Student: The target is the 16S rRNA aminocarboxypropyltransferase from Sulfolobaceae: MNIYIIDLDQDDPKKCTGKRLIKFGYAKRTRKPLGIVLNPISSIPVSIKDREIILNIGLTVIDSSWNKSDIEFFSKFKNKFSRRLPFLLAGNPINYSKPYKLSSIEAAAASLYIIGEENIAVEILNKVKWGHTFLELNGELLKSYEGKSDSEILQIESDFLREPQ

The starting minibinder is: MDFFFLARFFDKKGGRELQFLLFMALQLRMYKRLYKRIERKIRKNGKSTKRQEKLLKFIKKQYKQLKKEYDKEAKEYKKSQ

Backbone model:
Amino acid sequence: MNIYIIDLDQDDPKKCTGKRLIKFGYAKRTRKPLGIVLNPISSIPVSIKDREIILNIGLTVIDSSWNKSDIEFFSKFKNKFSRRLPFLLAGNPINYSKPYKLSSIEAAAASLYIIGEENIAVEILNKVKWGHTFLELNGELLKSYEGKSDSEILQIESDFLREPQ
Amino acid sequence: MDFFFLARFFDKKGGRELQFLLFMALQLRMYKRLYKRIERKIRKNGKSTKRQEKLLKFIKKQYKQLKKEYDKEAKEYKKSQ
Repeated sequence: MNIYIIDLDQDDPKKCTGKRLIKFGYAKRTRKPLGIVLNPISSIPVSIKDREIILNIGLTVIDSSWNKSDIEFFSKFKNKFSRRLPFLLAGNPINYSKPYKLSSIEAAAASLYIIGEENIAVEILNKVKWGHTFLELNGELLKSYEGKSDSEILQIESDFLREPQ
Repeated sequence: MDFFFLARFFDKKGGRELQFLLFMALQLRMYKRLYKRIERKIRKNGKSTKRQEKLLKFIKKQYKQLKKEYDKEAKEYKKSQ
């Protein structure tokens, strides 16, 4: 299992949980994307189709404090192995990040959960005190995405997002 | 730019600000739905657990903060039109 972190704010005390993944021995730092790359500008959700690449080559998480306007930066890392996460709610507290933003730990764990590596995903989430909150918020979504193809996940999102209030 | 879901909401014809607003609106909707579901479970059981109380408190706090961010961005978007 190889998790890679592209860490852009190495000397900023502000908070990228990618450093925690490295410290606990779950991830290695990299400058180049390896294997599947979590990139928010991708149109393809991570899915069970990515399992063999993630397990045998790796999963790269871009750990950045970038704001909403940094499309040029994310385009630099875009390739045919780029994936986005499907819709999920952040469990991290406001003082770590914006309320809509998943941490690197949450992003990595969600990807592993979706490809059927639930035990490792839960183990990683247990390294932060909000990991239980993430699982409680997203339990039904993660179960529905787990083991599904990219097209099935797109359909799940569409059905879920169409429900009226 | 965040780790999640942004590509479905990036439409250069609609602009980044509108896509961001729609994403936040979806987050607000989902927090509200989840809150109601937990309340329903508590009512059915007759009492709440400590975990349920902590989760409701978390959701309420996240909703309030996200609503503030949404309102700020919506106001700025209207000014730029």

Tutor: All structures and effects on binding discussed here come from computer modelling, not from measurement.

Student: What does Phe58→Ile do in the binder's third helix?

Tutor: It is expected to reduce affinity sharply. Phe58 rests against the target's Gly91, Thr133 and Leu137, whereas the isoleucine variant cannot be placed reliably. Both side chains are hydrophobic, so the ring's reach and flat shape probably matter. The starting sequence remains the working design.

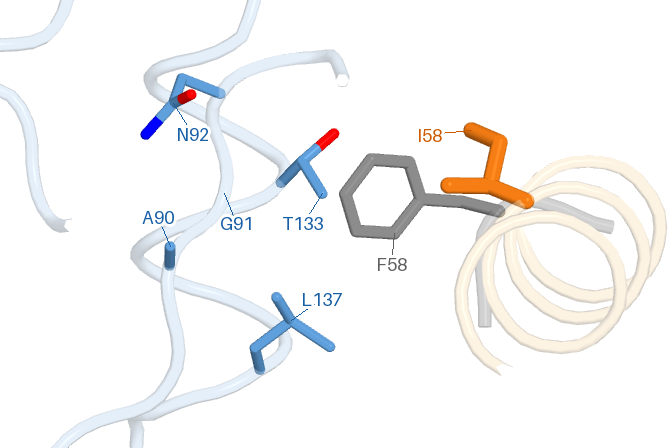
Phe58→Ile overlaid on the earlier pose near target Gly91, Thr133 and Leu137, with the old side chain gray, the new one orange and target residues blue. These views use one predicted model apiece and draw its polar contacts as dashes; the text goes by what most predictions agree on, which may be fewer bonds.

Student: How about Phe4→Glu, in the first helix?

Tutor: Affinity is expected to fall. Phe4 only grazes target Pro40, while glutamate meets target Ser43 and forms a salt bridge with Lys78. However, the binder shifts, and its Phe23 and Met30 lose target Phe87 and Leu89, respectively. The new charge pair apparently cannot repay that hydrophobic packing, so Phe4 stays.

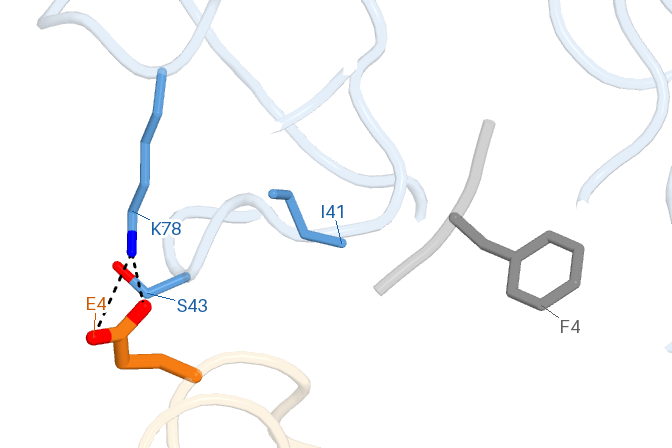
Phe4→Glu with target Ile41, Ser43 and Lys78.

Student: And Met1→Tyr, at the binder's tip?

Tutor: Predicted affinity hardly moves. Methionine brushes target Pro40 and Trp66; tyrosine settles against Leu38, Pro40, Leu85, Leu102 and Ala107 and hydrogen-bonds to the target backbone. Meanwhile, binder Gln27 loses its hydrogen bond to target Leu88, which may offset the gain. The substitution is not kept.

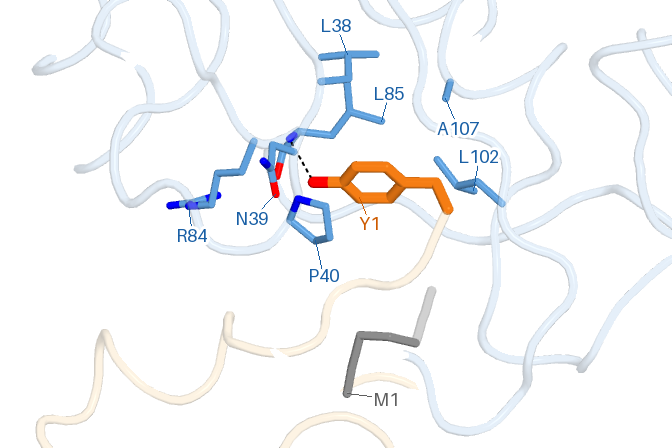
Met1→Tyr with target Leu38, Pro40, Leu85, Leu102 and Ala107.

Student: What happens with Leu55→His, in the third helix?

Tutor: A large loss of affinity is expected, and Leu55 is retained. Leucine lies against target Glu136 and Leu137, but with histidine no dependable binding arrangement emerges. A rigid, polar ring plausibly suits this spot less well than an aliphatic side chain.

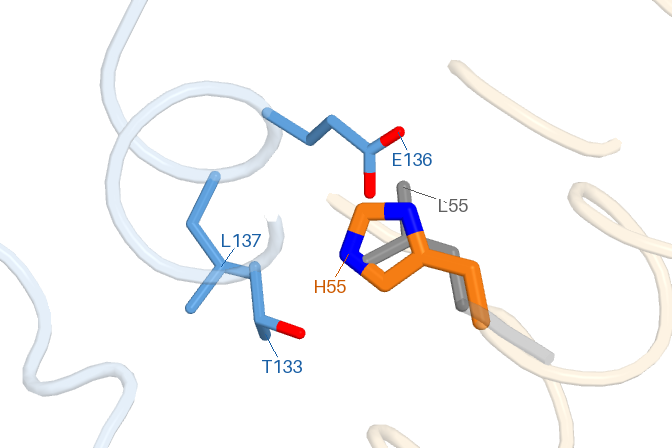
Leu55→His overlaid on the earlier pose near target Glu136 and Leu137.

Student: Suppose Ala7→Pro, Phe23→Tyr and Arg29→Asn come together?

Tutor: That variant is expected to bind far more weakly and is set aside. Its placement is uncertain. In the working design, Ala7 has no lasting target contact, Phe23 touches target Phe87 and Tyr100, and Arg29 hydrogen-bonds to the backbone of target Glu163. Proline could disrupt the first helix, tyrosine adds a hydroxyl to accommodate, and asparagine has less reach, but their effects cannot be separated.

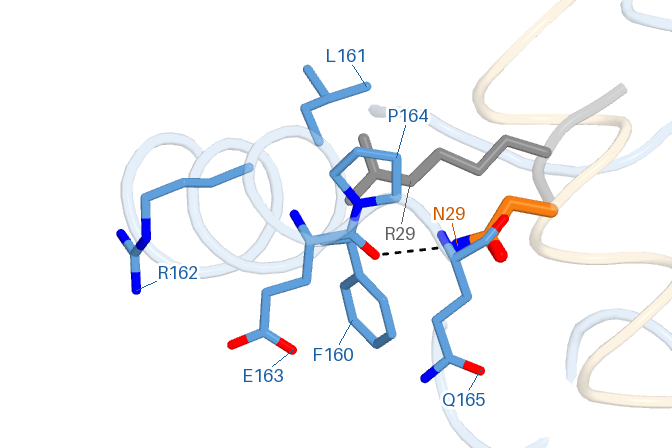
Arg29→Asn with target Phe160, Leu161, Glu163 and Gln165.

Student: What about Phe5→Gln, in the first helix?

Tutor: This is expected to enhance affinity, and the variant becomes the working design. Phenylalanine leans on target Arg84, while glutamine lies along Leu85, Pro86, Phe87 and Leu88, hydrogen-bonding to the Leu88 backbone. An amide can satisfy backbone groups that a phenyl ring cannot. Binder Phe3 also gains target Phe74, and binder Phe4 gains Leu38 and Val61, so the benefit may be shared.

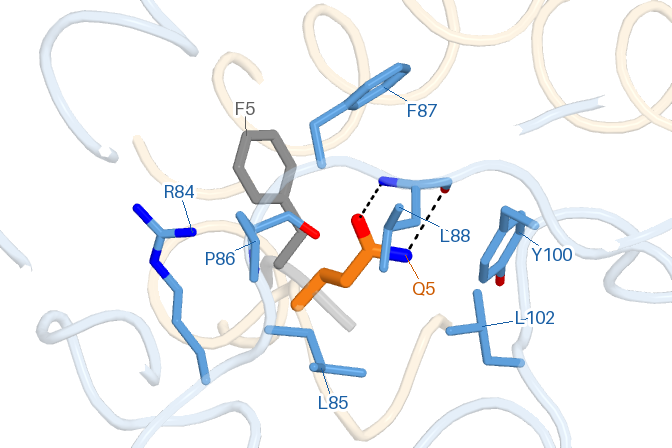
Phe5→Gln with target Arg84, Leu85, Pro86, Phe87 and Leu88.

Student: How does Asp2→Gly fare in the binder's opening loop?

Tutor: It is expected to weaken binding greatly, so Asp2 stays. Aspartate sits against target Lys101, and the glycine variant has no well-defined pose. Glycine may make the start of the first helix too flexible; the lost contact alone hardly explains so large an effect.

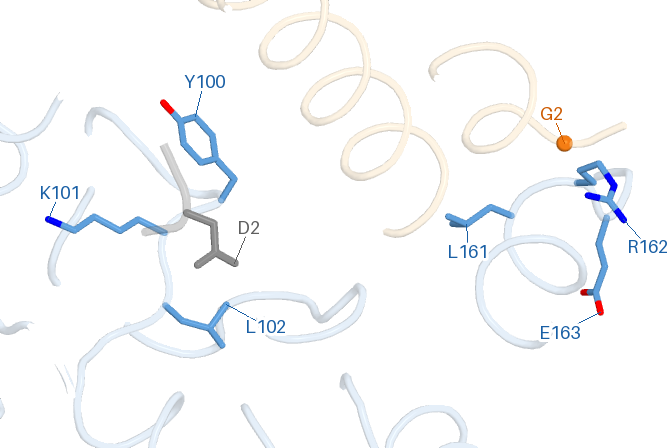
Asp2→Gly overlaid on the earlier pose near target Tyr100, Lys101 and Leu102.

Student: What comes of Phe3→Tyr, Met30→Trp and Lys54→Glu, one in each helix?

Tutor: Together they are expected to enhance affinity, and all three enter the working design. Trp30 keeps methionine's contacts with target Phe87, Leu89 and Phe160 and adds Leu141, suggesting that the larger ring fills this hydrophobic patch better. Position 3 leaves target Pro40, Trp66, Phe74 and Lys101 for Leu161, while position 54 has no stable contact either way. Binder Arg33 gains a salt bridge to target Glu140, though binder Phe4 loses Leu38 and Val61. No single substitution can take the credit.

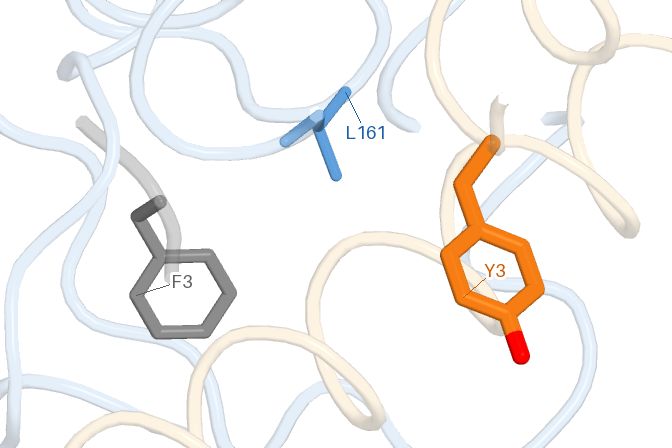
Phe3→Tyr with target Leu161.

Student: And Gln19→Met, Phe20→Lys and Leu66→Tyr?

Tutor: Expected affinity drops steeply, and none is kept. In the second helix, Gln19 makes no persistent contact, but Phe20 meets target Tyr100; Leu66, in the third, covers target Pro99 and Tyr100. The variant cannot be positioned with confidence. Replacing a ring with a charge and enlarging the leucine might both disturb the packing around that tyrosine.

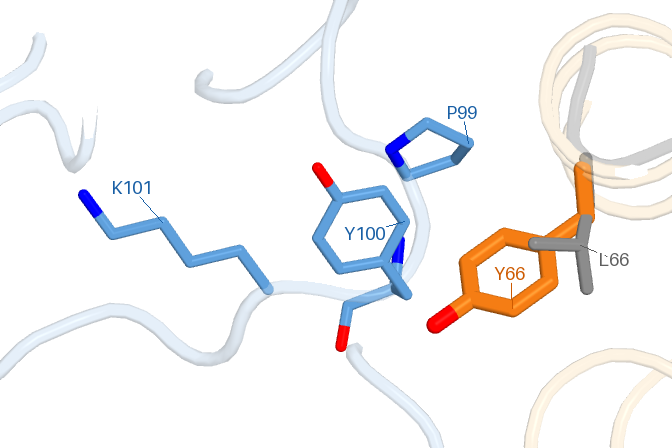
Leu66→Tyr overlaid on the earlier pose near target Pro99 and Tyr100.

Student: What is the effect of Gln27→Asn, Tyr31→Trp and Leu55→Glu?

Tutor: They are expected to reduce affinity greatly, leaving the working design as it is. Gln27 and Tyr31 both touch target Leu89 and hydrogen-bond to the backbone of target Leu88 and Ala90, respectively. The variant yields no trustworthy complex. Asparagine may be too short, tryptophan lacks tyrosine's hydroxyl, and Glu55 would put a negative charge beside target Glu136. Any of these could contribute.

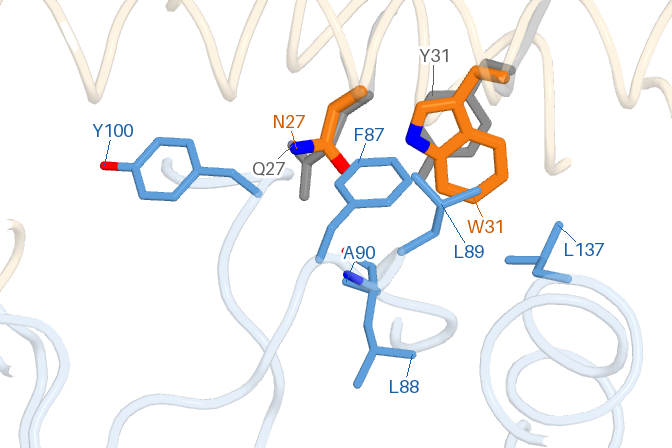
Gln27→Asn and Tyr31→Trp overlaid on the earlier pose near target Leu88, Leu89 and Ala90.

Student: Back in the first helix, what does Phe4→Ile do?

Tutor: No real change in affinity is expected. Phe4 now rests on target Ser158, and isoleucine makes no sustained contact, so that interaction seems dispensable. The earlier glutamate may have been costly because it shifted the binder. Phe4 stays.

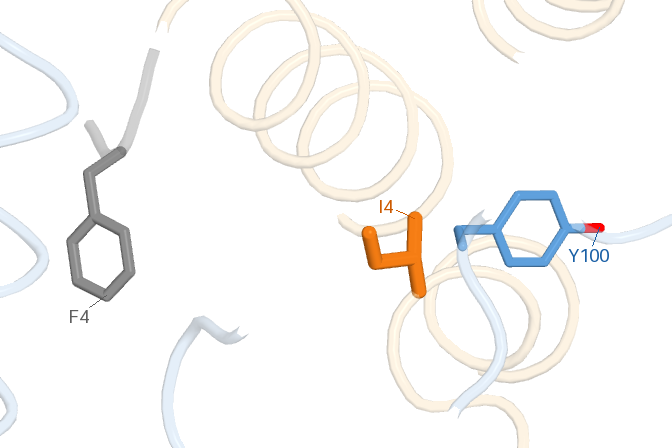
Phe4→Ile with target Tyr100.

Student: How about Arg29→Trp, in the second helix?

Tutor: Predicted affinity is about level, and Arg29 is retained. Arginine hydrogen-bonds to the backbone of target Phe160, Leu161 and Glu163, whereas tryptophan simply leans on Glu163. The binder moves, its Tyr31 losing the bond to target Ala90 while its Leu6 and Phe9 gain target Ile41 and Ile71. These changes may cancel out.

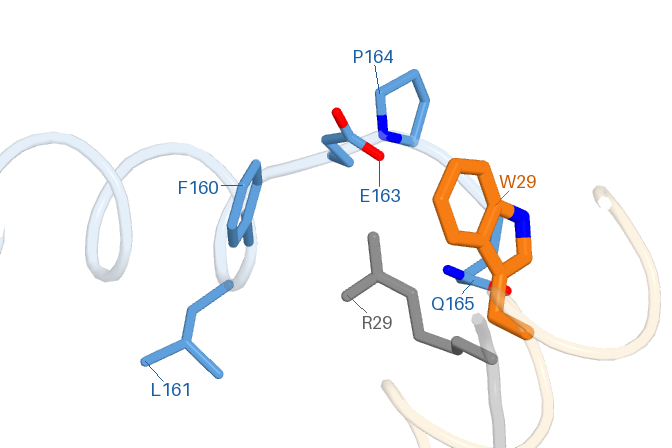
Arg29→Trp with target Phe160, Leu161 and Glu163.

Student: What follows from Arg16→Glu, Phe58→Ala and Gln62→Val?

Tutor: Much lower affinity is expected, so the variant is dropped. Arg16 and Gln62 give up only glancing contacts. Alanine, however, just skims target Trp130 and Thr133, where Phe58 covers Gly91, Thr133 and Leu137. The binder also shifts, taking its Gln65 off target Pro99. Given the isoleucine result, the missing ring is the likeliest cause, though it is not isolated here.

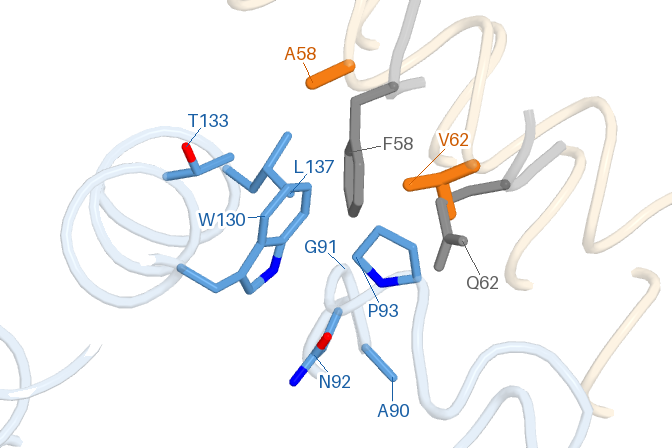
Phe58→Ala and Gln62→Val with target Gly91, Asn92, Trp130, Thr133 and Leu137.

Student: And Met24→Phe, in the second helix?

Tutor: Affinity is expected to stay much the same. Either side chain lies against target Tyr100, though with phenylalanine the pose moves and binder Tyr31 loses its bond to target Ala90. The ring appears to offer no net advantage, and Met24 stays.

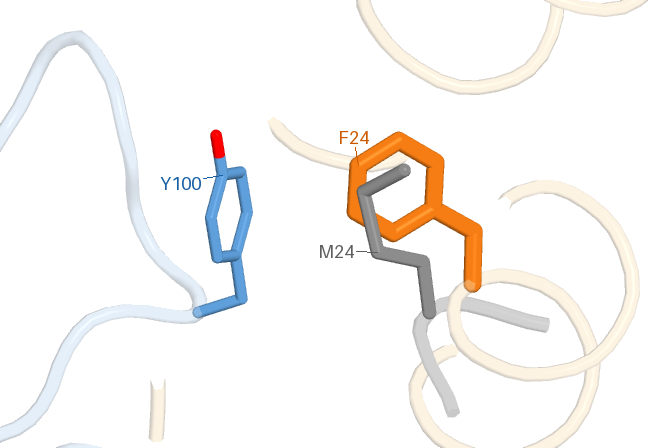
Met24→Phe with target Tyr100.

Student: What about Arg33→Met, Phe58→Asp and Glu69→Arg?

Tutor: This combination is expected to cut affinity severely and is not adopted. No convincing pose is found. Methionine cannot reproduce Arg33's salt bridge to target Glu140, and aspartate would bring a charge to the surface around target Leu137. Glu69 has only a fleeting hold on target Ser97 and Pro99. Losing Phe58 is again suspect, but the other substitutions may add to the damage.

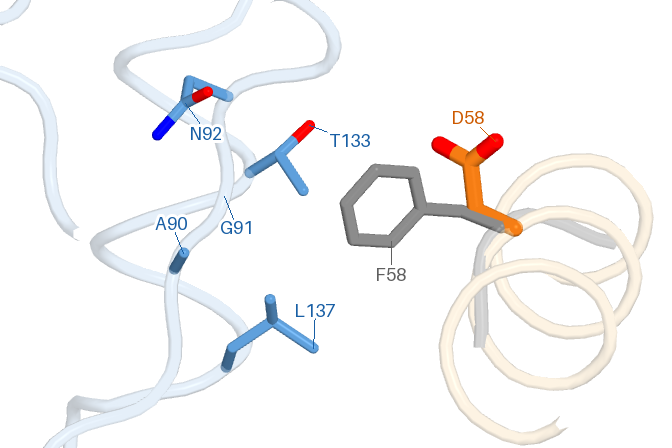
Phe58→Asp overlaid on the earlier pose near target Gly91, Thr133 and Leu137.

Student: What does Arg33→His do by itself?

Tutor: It leaves expected affinity essentially unchanged. Histidine replaces the salt bridge to target Glu140 with a hydrogen bond and also touches target Gln165, although binder Tyr31 loses its bond to target Ala90. A polar partner for Glu140 seems sufficient here. The working design keeps Arg33.

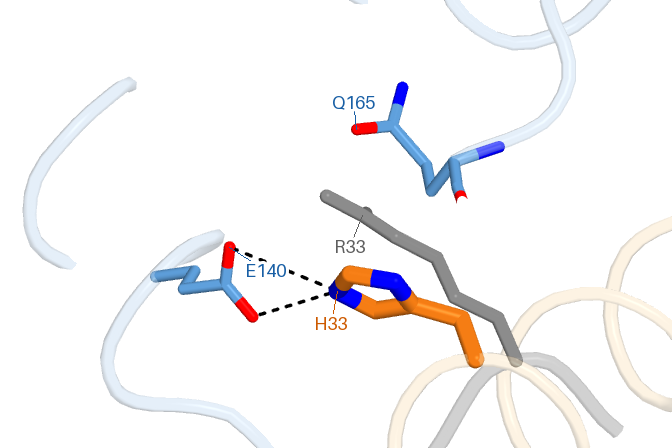
Arg33→His with target Glu140 and Gln165.

Student: And Arg37→His, Arg51→Pro and Gln62→Glu together?

Tutor: A major reduction in affinity is expected, so none carries forward. Arg37 pairs with target Glu140, while Arg51 pairs with Glu136 and hydrogen-bonds to Thr133; Gln62 is only lightly engaged. The variant has no reliable placement. It removes positive charge facing an acidic helix, adds negative charge and puts proline in the binder's third helix, so the cause is unresolved.

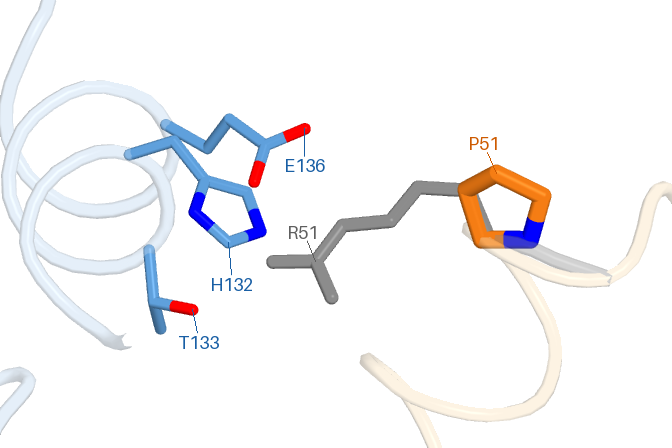
Arg51→Pro overlaid on the earlier pose near target Thr133 and Glu136.

Student: How does Asp2→His compare?

Tutor: Predicted affinity is similar, and Asp2 stays. Aspartate now scarcely reaches target Arg162. With histidine the pose shifts, and the residue's backbone hydrogen-bonds to that of target Leu102. A negative charge thus seems unnecessary in this design, which fits the idea that glycine's problem is flexibility.

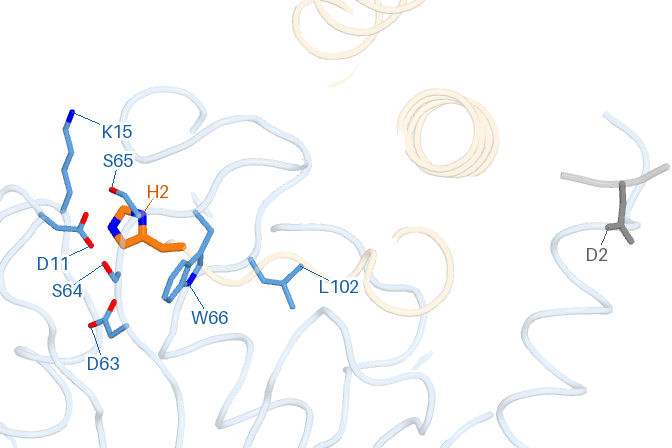
Asp2→His with target Trp66 and Leu102.

Student: Which design is best overall?

Tutor: The one carrying Phe3→Tyr, Phe5→Gln, Met30→Trp and Lys54→Glu. It is expected to bind far more strongly than the start, and its interface is confidently modelled, although Gln5 no longer holds a regular target contact.

Its sequence is: MDYFQLARFFDKKGGRELQFLLFMALQLRWYKRLYKRIERKIRKNGKSTKRQEELLKFIKKQYKQLKKEYDKEAKEYKKSQ

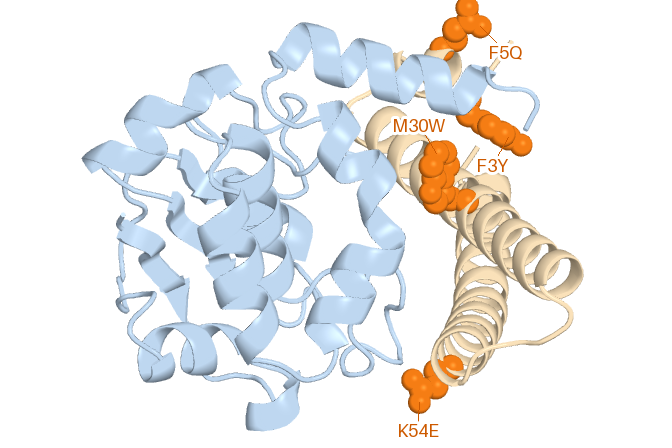
The final complex, with the target pale blue, the binder pale orange and side chains that differ from the start as orange spheres.

Student: So what does this target want from a binder?

Tutor: The predictions favor hydrophobic coverage by the second and third helices, edged with polar contacts. The clearest preferences are Phe58 against target Gly91, Thr133 and Leu137, with Leu55 nearby. Binder Leu26 and Trp30 cover the patch around target Phe87 and Phe160, Leu34 and Ile59 meet target Leu137, and Phe20, Met24 and Leu66 surround target Tyr100.

Binder Gln27 and Tyr31 supply hydrogen bonds to the target backbone, while Arg33, Arg37 and Arg51 complement target Glu140 and Glu136. Support for many of these rests on modelled contacts or combined substitutions. Positions 1, 24, 29 and 33 tolerate some change, and glutamine is favored over phenylalanine at 5.

The predictions argue against shrinking Phe58, making position 55 polar, placing glycine at 2 or glutamate at 4 and, less certainly, putting proline in the helices. Extra contacts at the edge appear to offer little when they disturb the central interface.